The nanobody covers a largely helical, hydrophobic surface near the C-terminus of a DUF1816 domain-containing protein from Acaryochloridaceae cyanobacterium RU_4_10. All structures and effects on binding described here come from computation, not experiment.

Target: MTLTLDDRQSILSVGWWLEVGATHPLRISYFGPFEDHTAAECAKHEFLEDFEHEKANIVYARARLCEPRQRVIYENELTIEDLKTSPPTFFEALVMR

Starting nanobody: EVQLVESGGGLVQAGGSLRLSCAASGRTSGTYIVGWFRQAPGKERTFVARIIIDDGSTYYADSVKGRFTISRDNAKNTVYLQMNSLKPEDTAIYYCAAVVVTEGGRVYPYWGQGTQVTVSS

A model of the two together, with the target as the first chain:
Amino acid sequence: MTLTLDDRQSILSVGWWLEVGATHPLRISYFGPFEDHTAAECAKHEFLEDFEHEKANIVYARARLCEPRQRVIYENELTIEDLKTSPPTFFEALVMR
Amino acid sequence: EVQLVESGGGLVQAGGSLRLSCAASGRTSGTYIVGWFRQAPGKERTFVARIIIDDGSTYYADSVKGRFTISRDNAKNTVYLQMNSLKPEDTAIYYCAAVVVTEGGRVYPYWGQGTQVTVSS
Repeated sequence: MTLTLDDRQSILSVGWWLEVGATHPLRISYFGPFEDHTAAECAKHEFLEDFEHEKANIVYARARLCEPRQRVIYENELTIEDLKTSPPTFFEALVMR
Repeated sequence: EVQLVESGGGLVQAGGSLRLSCAASGRTSGTYIVGWFRQAPGKERTFVARIIIDDGSTYYADSVKGRFTISRDNAKNTVYLQMNSLKPEDTAIYYCAAVVVTEGGRVYPYWGQGTQVTVSS
């Protein structure tokens, strides 16, 4: 099954999400929610396989228990909490861009 | 709005130590992350270390772990990079960068002008 960016009809709720930080443009994207941690980890694996062409733009991908405030957060929408919880590689991407 | 000024660079012999300072001025409330980067002659700027201001958590590049320590003095709006056991390959211009968060929650990166560190053999 191929993971898509367009998770139909799902609500932003507390749950296990696949969180992806990327550049071009700088953004954080959420896919899910998934049934549990294992499902989100499997989705991460499938995502990285399916988007190999764009791997150079991906800064990080991780399964995370959270409540996303929106499915895609672009640079001009980033908050302190986004930066607090993201891996240090995202900080590097933000300042180096 | 925010200005960052690095200081403490200079010439030092291999095995020596230096402490760099990154002083922030202007609208410094909301400074959230401060980091150090360095650029050796003819090379790209690379990450060295960063500190999250509110909780003090740190992260280091592998090439400097155990030798460099990033720290903060929030009362002085200053971040330090203590560099020990310096090697000639640490020779570079060292830049600080900060991510500042405004009341609207938006983030803005700022860079300092850089300070030269030269490590002689």

Numbering is sequential along each chain rather than by an antibody scheme. The target presents Leu78, Ile80, Leu83, Phe91, Leu94, Val95 and Met96, bordered by charged residues such as Lys84. Every change is made to the binder, starting from the running best.

## Step 1: positions 33 and 106

Changing isoleucine 33 to serine and arginine 106 to leucine is predicted to impair binding. The variant cannot be placed reliably on the target. Arg106 has no consistent contact to lose, whereas Ile33 in CDR1 rests against target Leu83 and Phe91, which a small polar serine probably covers poorly. The starting design stays.

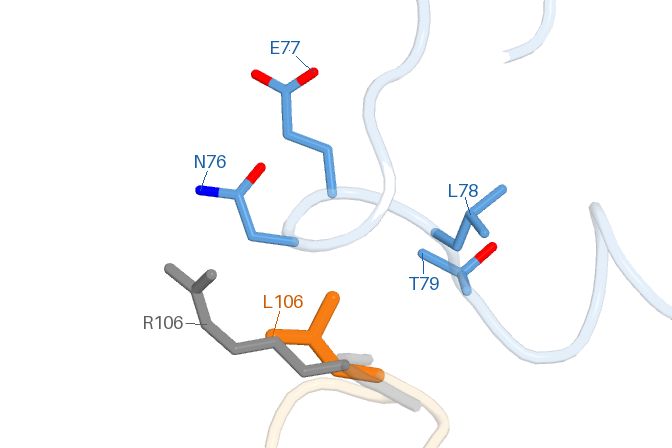
Arginine 106 to leucine near target Asn76, Glu77, Leu78 and Thr79, with the old side chain gray, the new one orange and the target blue. The close-ups each come from a single predicted structure, whose polar contacts are dashed; some don't hold up in repeat predictions, and the text doesn't count them.

## Step 2: positions 32 and 33

With tyrosine 32 to asparagine and isoleucine 33 to valine, predicted affinity is essentially unchanged. Asn32 keeps target Ile80 but gives up Leu83 and Lys84. Val33 still meets Leu83 and Phe91, suggesting that a slightly smaller hydrophobic group suffices. Neither change is kept.

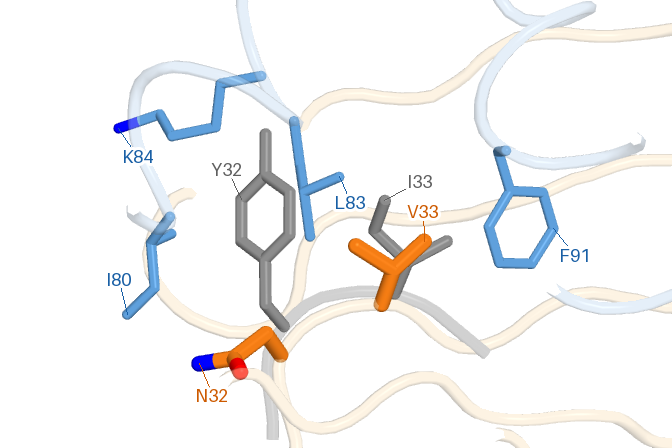
Tyrosine 32 to asparagine and isoleucine 33 to valine, with target Ile80, Leu83, Lys84 and Phe91.

## Step 3: positions 53 and 107

Isoleucine 53 to tryptophan and valine 107 to leucine are together predicted to improve binding. Position 53 has no stable contact either way. In CDR3, Val107 touches target Leu78 and Leu94, while the longer leucine spans Leu78, Thr79, Ile80 and Leu83, plausibly covering this hydrophobic patch better. Binder Thr31 replaces Tyr32 against Ile80. Both changes enter the running best.

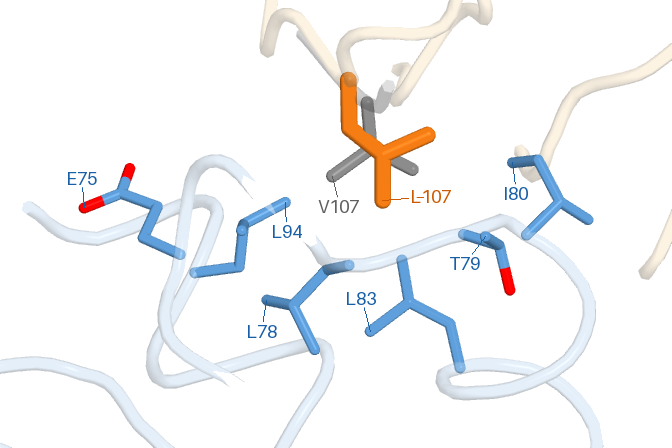
Valine 107 to leucine, with target Leu78, Thr79, Ile80, Leu83 and Leu94.

## Step 4: positions 97 and 107

Predicted affinity falls with alanine 97 to phenylalanine and leucine 107 to tyrosine. Phe97 adds target Phe91 to alanine's contact with Val95. Tyr107 hydrogen-bonds to target Glu75 and Arg97 but leaves the patch that leucine covers, and binder Asp54 loses its salt bridge to Lys84. The new polar bonds may not repay these losses. The pair is dropped.

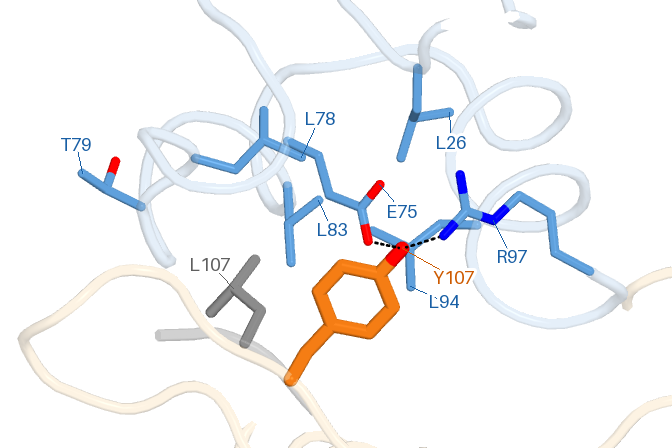
Leucine 107 to tyrosine, with target Glu75, Leu78, Leu83, Leu94 and Arg97.

## Step 5: positions 31 and 109

Threonine 31 to methionine with proline 109 to isoleucine lowers predicted affinity. Met31 loses threonine's contact with target Ile80. Ile109 reaches Leu94 as well as Val95, but binder Ala97 and Val99 lose hydrophobic contacts, perhaps because removing proline reshapes CDR3. The running best stands.

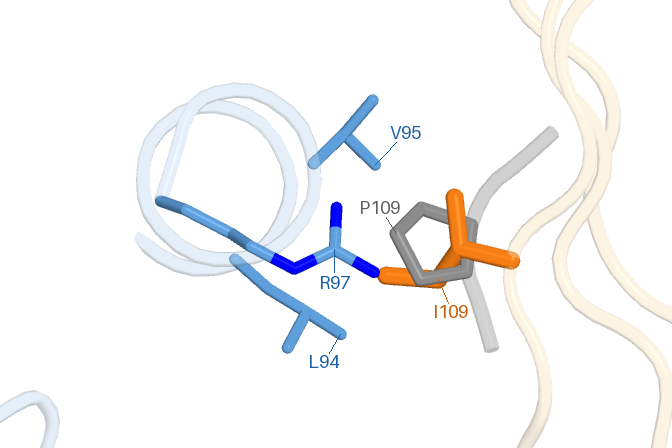
Proline 109 to isoleucine, with target Leu94, Val95 and Arg97.

## Step 6: positions 97 and 109

Alanine 97 to lysine and proline 109 to isoleucine are predicted to impair binding severely, and no dependable complex emerges. Both original residues lie against target Val95. Since Ile109 still allows a complex in step 5, a lysine charge on this nonpolar surface is the likelier cause. Both are discarded.

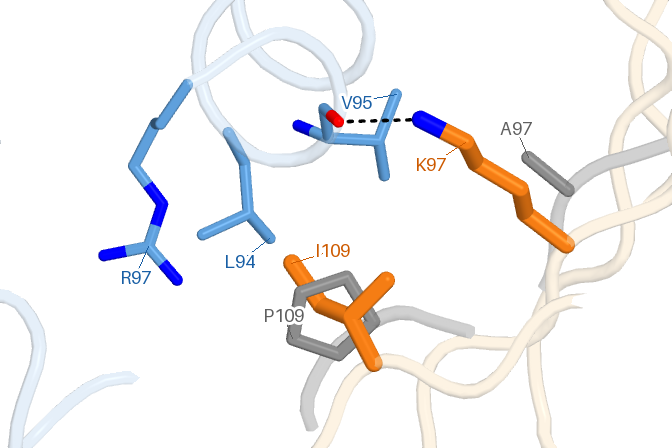
Proline 109 to isoleucine and alanine 97 to lysine, with target Leu94, Val95 and Arg97.

## Step 7: positions 33, 54, 105 and 107

Combining isoleucine 33 to glutamate, aspartate 54 to serine, glycine 105 to aspartate and leucine 107 to valine makes predicted affinity fall sharply. The binder's position becomes uncertain. The changes put a charge where Ile33 meets target Ile80, Leu83 and Phe91, remove Lys84's acidic partner, and alter two residues beside Leu78. Any could contribute, and none is kept.

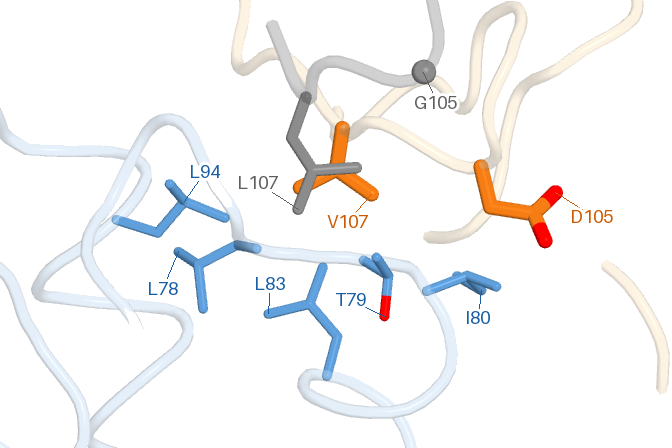
Leucine 107 to valine and glycine 105 to aspartate, with target Leu78, Thr79, Ile80 and Leu83.

## Step 8: positions 31, 52, 104 and 107

Threonine 31 to isoleucine, isoleucine 52 to arginine, glycine 104 to threonine and leucine 107 to valine are predicted to impair binding. Ile31 and Thr104 make no lasting contact, and Val107 lets go of target Leu78 and Ile80. Arg52 only grazes target Lys84, and binder Asp54 loses its salt bridge there, possibly through the added positive charge. The set is dropped.

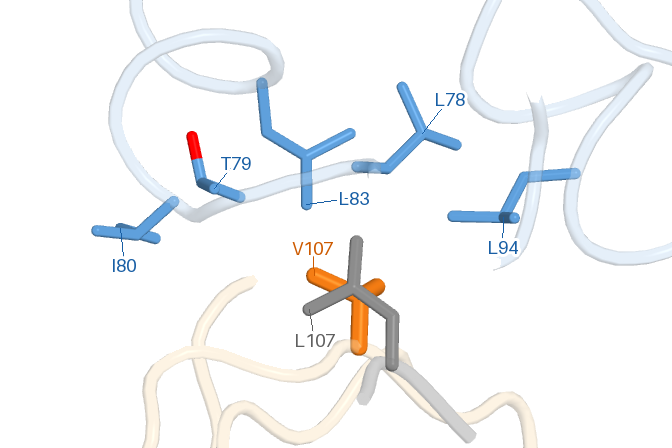
Leucine 107 to valine, with target Leu78, Thr79, Ile80 and Leu83.

## Step 9: positions 30, 32, 52 and 101

Predicted affinity rises with glycine 30 to serine, tyrosine 32 to tryptophan, isoleucine 52 to asparagine and valine 101 to methionine. Ser30 stays clear of the target and Trp32, like tyrosine, just brushes Ile80. Position 101 moves from target Ile80 to Thr79, while Asn52 eases away from Lys84 and binder Asp54 settles against it. These shifts do not clearly explain the gain. All four are carried forward.

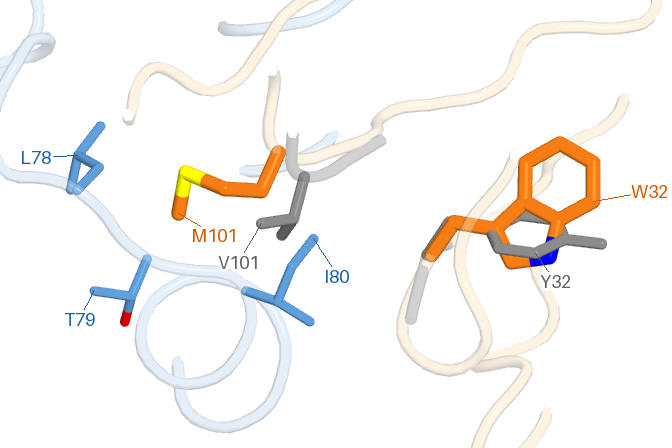
Valine 101 to methionine and tyrosine 32 to tryptophan, with target Leu78, Thr79 and Ile80.

## Step 10: positions 29 and 97

Serine 29 to aspartate plus alanine 97 to phenylalanine is predicted to impair binding. Position 29 remains off the interface. Where alanine skims target Val95, Phe97 meets Phe91, but binder Val99 loses Leu83 and Leu94, which may offset the aromatic contact. The running best is unchanged.

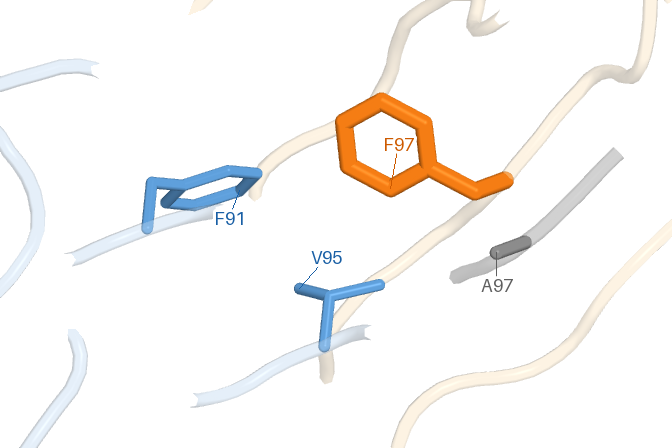
Alanine 97 to phenylalanine, with target Phe91 and Val95.

## Step 11: positions 33 and 59

A steep fall in predicted affinity follows isoleucine 33 to lysine and tyrosine 59 to arginine. No convincing binding arrangement remains. Ile33 normally lies on target Ile80, Leu83 and Phe91, and Tyr59 on Pro88, so both charges probably meet nonpolar surface. Neither is retained.

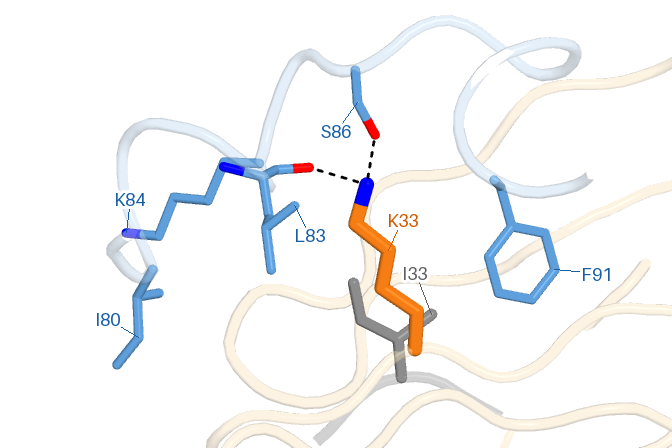
Isoleucine 33 to lysine, with target Ile80, Leu83, Lys84 and Phe91.

## Step 12: positions 31 and 33

With threonine 31 to valine and isoleucine 33 to glycine, predicted affinity falls heavily and the complex is again ill-defined. Thr31 hardly reaches target Ile80, so the likelier cause is the gap that glycine leaves over Leu83 and Phe91. The pair is discarded.

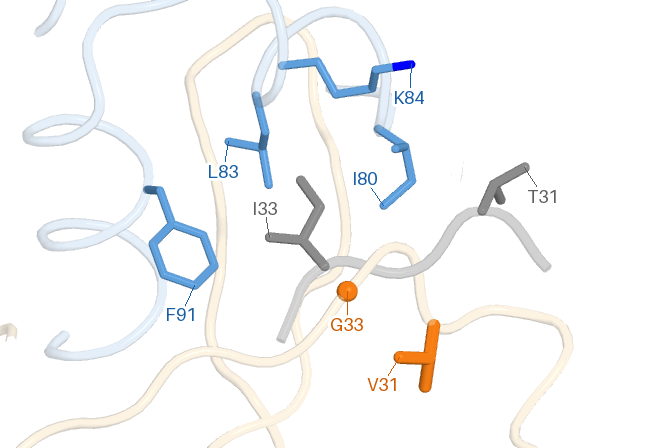
Isoleucine 33 to glycine and threonine 31 to valine, laid onto the earlier design's pose, with target Ile80, Leu83, Lys84 and Phe91.

## Step 13: positions 107 and 109

Leucine 107 to valine and proline 109 to serine are predicted to impair binding greatly. Val107 retains target Leu78 and Thr79 but loses Ile80, Leu83 and Leu94. Ser109 swaps proline's contact with Leu94 for a hydrogen bond to target Arg97, apparently poor compensation for the uncovered hydrophobic surface. The running best holds.

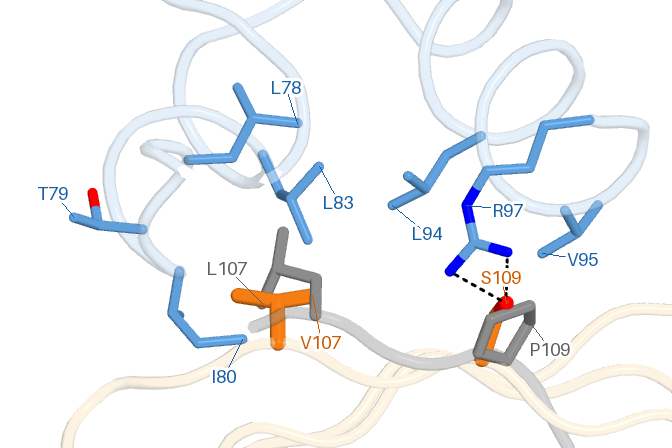
Leucine 107 to valine and proline 109 to serine, with target Leu78, Ile80, Leu83, Leu94 and Arg97.

## Step 14: positions 31 and 97

Threonine 31 to isoleucine with alanine 97 to phenylalanine is predicted to improve binding. Ile31 makes no persistent contact, but neighboring Trp32 now lies across target Leu78, Thr79 and Ile80, and Phe97 meets Phe91. Step 10 has the same phenylalanine on the same background, so the accompanying change matters: Ile31 may help seat Trp32, or Asp29 may be harmful. Both changes join the running best.

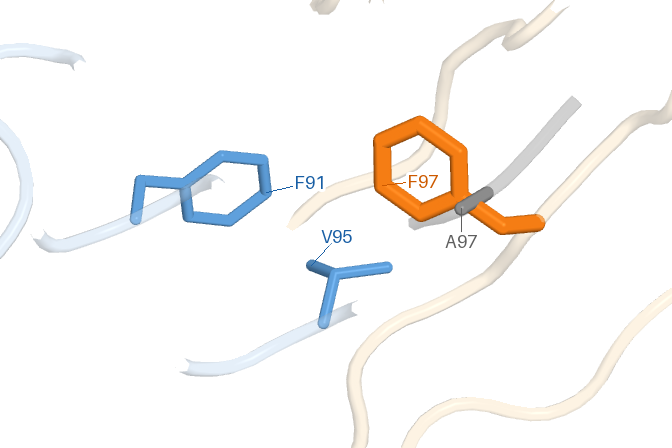
Alanine 97 to phenylalanine, with target Phe91 and Val95.

## Step 15: positions 32, 54, 59 and 99

Predicted affinity falls far with tryptophan 32 to isoleucine, aspartate 54 to tyrosine, tyrosine 59 to methionine and valine 99 to leucine. Ile32 keeps target Ile80 but not Leu78, Thr79 or Leu83. Tyr54 forfeits the Lys84 salt bridge and Leu99 loses Phe91, though Met59 still touches Pro88. The losses probably add up, and none of the changes is kept.

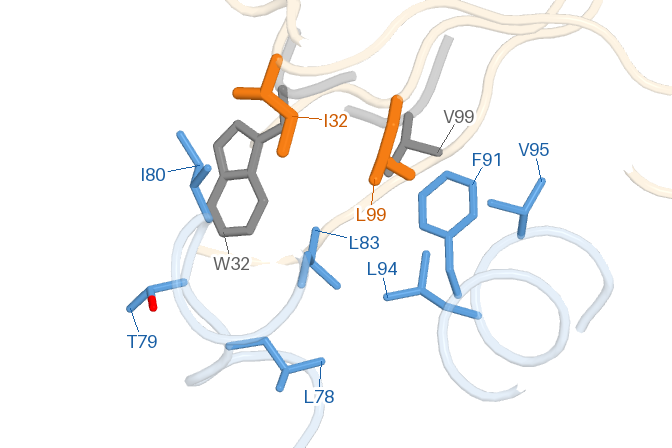
Tryptophan 32 to isoleucine and valine 99 to leucine, with target Leu78, Ile80, Leu83, Phe91 and Leu94.

## Step 16: positions 32, 50, 59 and 105

Tryptophan 32 to isoleucine, arginine 50 to aspartate, tyrosine 59 to leucine and glycine 105 to histidine are predicted to impair binding drastically. The variant finds no trustworthy placement. Besides shrinking residues 32 and 59, it removes Arg50, which lies on target Phe91 and hydrogen-bonds to the Leu83 backbone. Histidine may also disturb Gly105's backbone bond to target Asn76. The set is dropped.

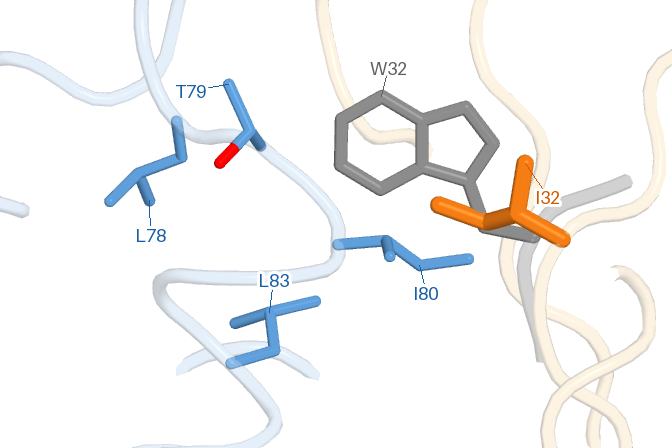
Tryptophan 32 to isoleucine, with target Leu78, Thr79, Ile80 and Leu83.

## The final design and the target's preferences

The best design is that of step 14, which includes the changes from steps 3 and 9. Its complex is confidently modelled, and its predicted binding is far better than that of the starting nanobody.

Final nanobody: EVQLVESGGGLVQAGGSLRLSCAASGRTSSIWIVGWFRQAPGKERTFVARINWDDGSTYYADSVKGRFTISRDNAKNTVYLQMNSLKPEDTAIYYCFAVVMTEGGRLYPYWGQGTQVTVSS

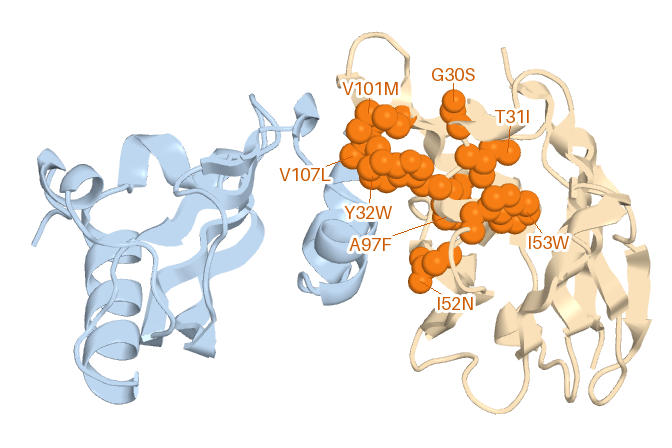
The final complex, with the target pale blue, the binder pale orange and the side chains that differ from the start as orange spheres.

Although no change is tested alone, the predictions favor broad hydrophobic cover of the target from Leu78 to Met96. The clearest preference is for isoleucine or valine at binder position 33, over target Leu83 and Phe91. Leucine at 107 and, in the final context, tryptophan at 32 suit the Leu78 region. Binder Val99, Pro109, Phe37, Phe47 and Trp111 cover the stretch from Phe91 to Met96, with Phe97 favored only in some combinations. At the rim, the predictions support keeping binder Asp54 opposite Lys84, Arg50 by the Leu83 backbone and Tyr59 on Pro88. They disfavor glycine, serine or a charge at 33, lysine at 97, shortening Leu107, and trading hydrophobic contact for peripheral hydrogen bonds.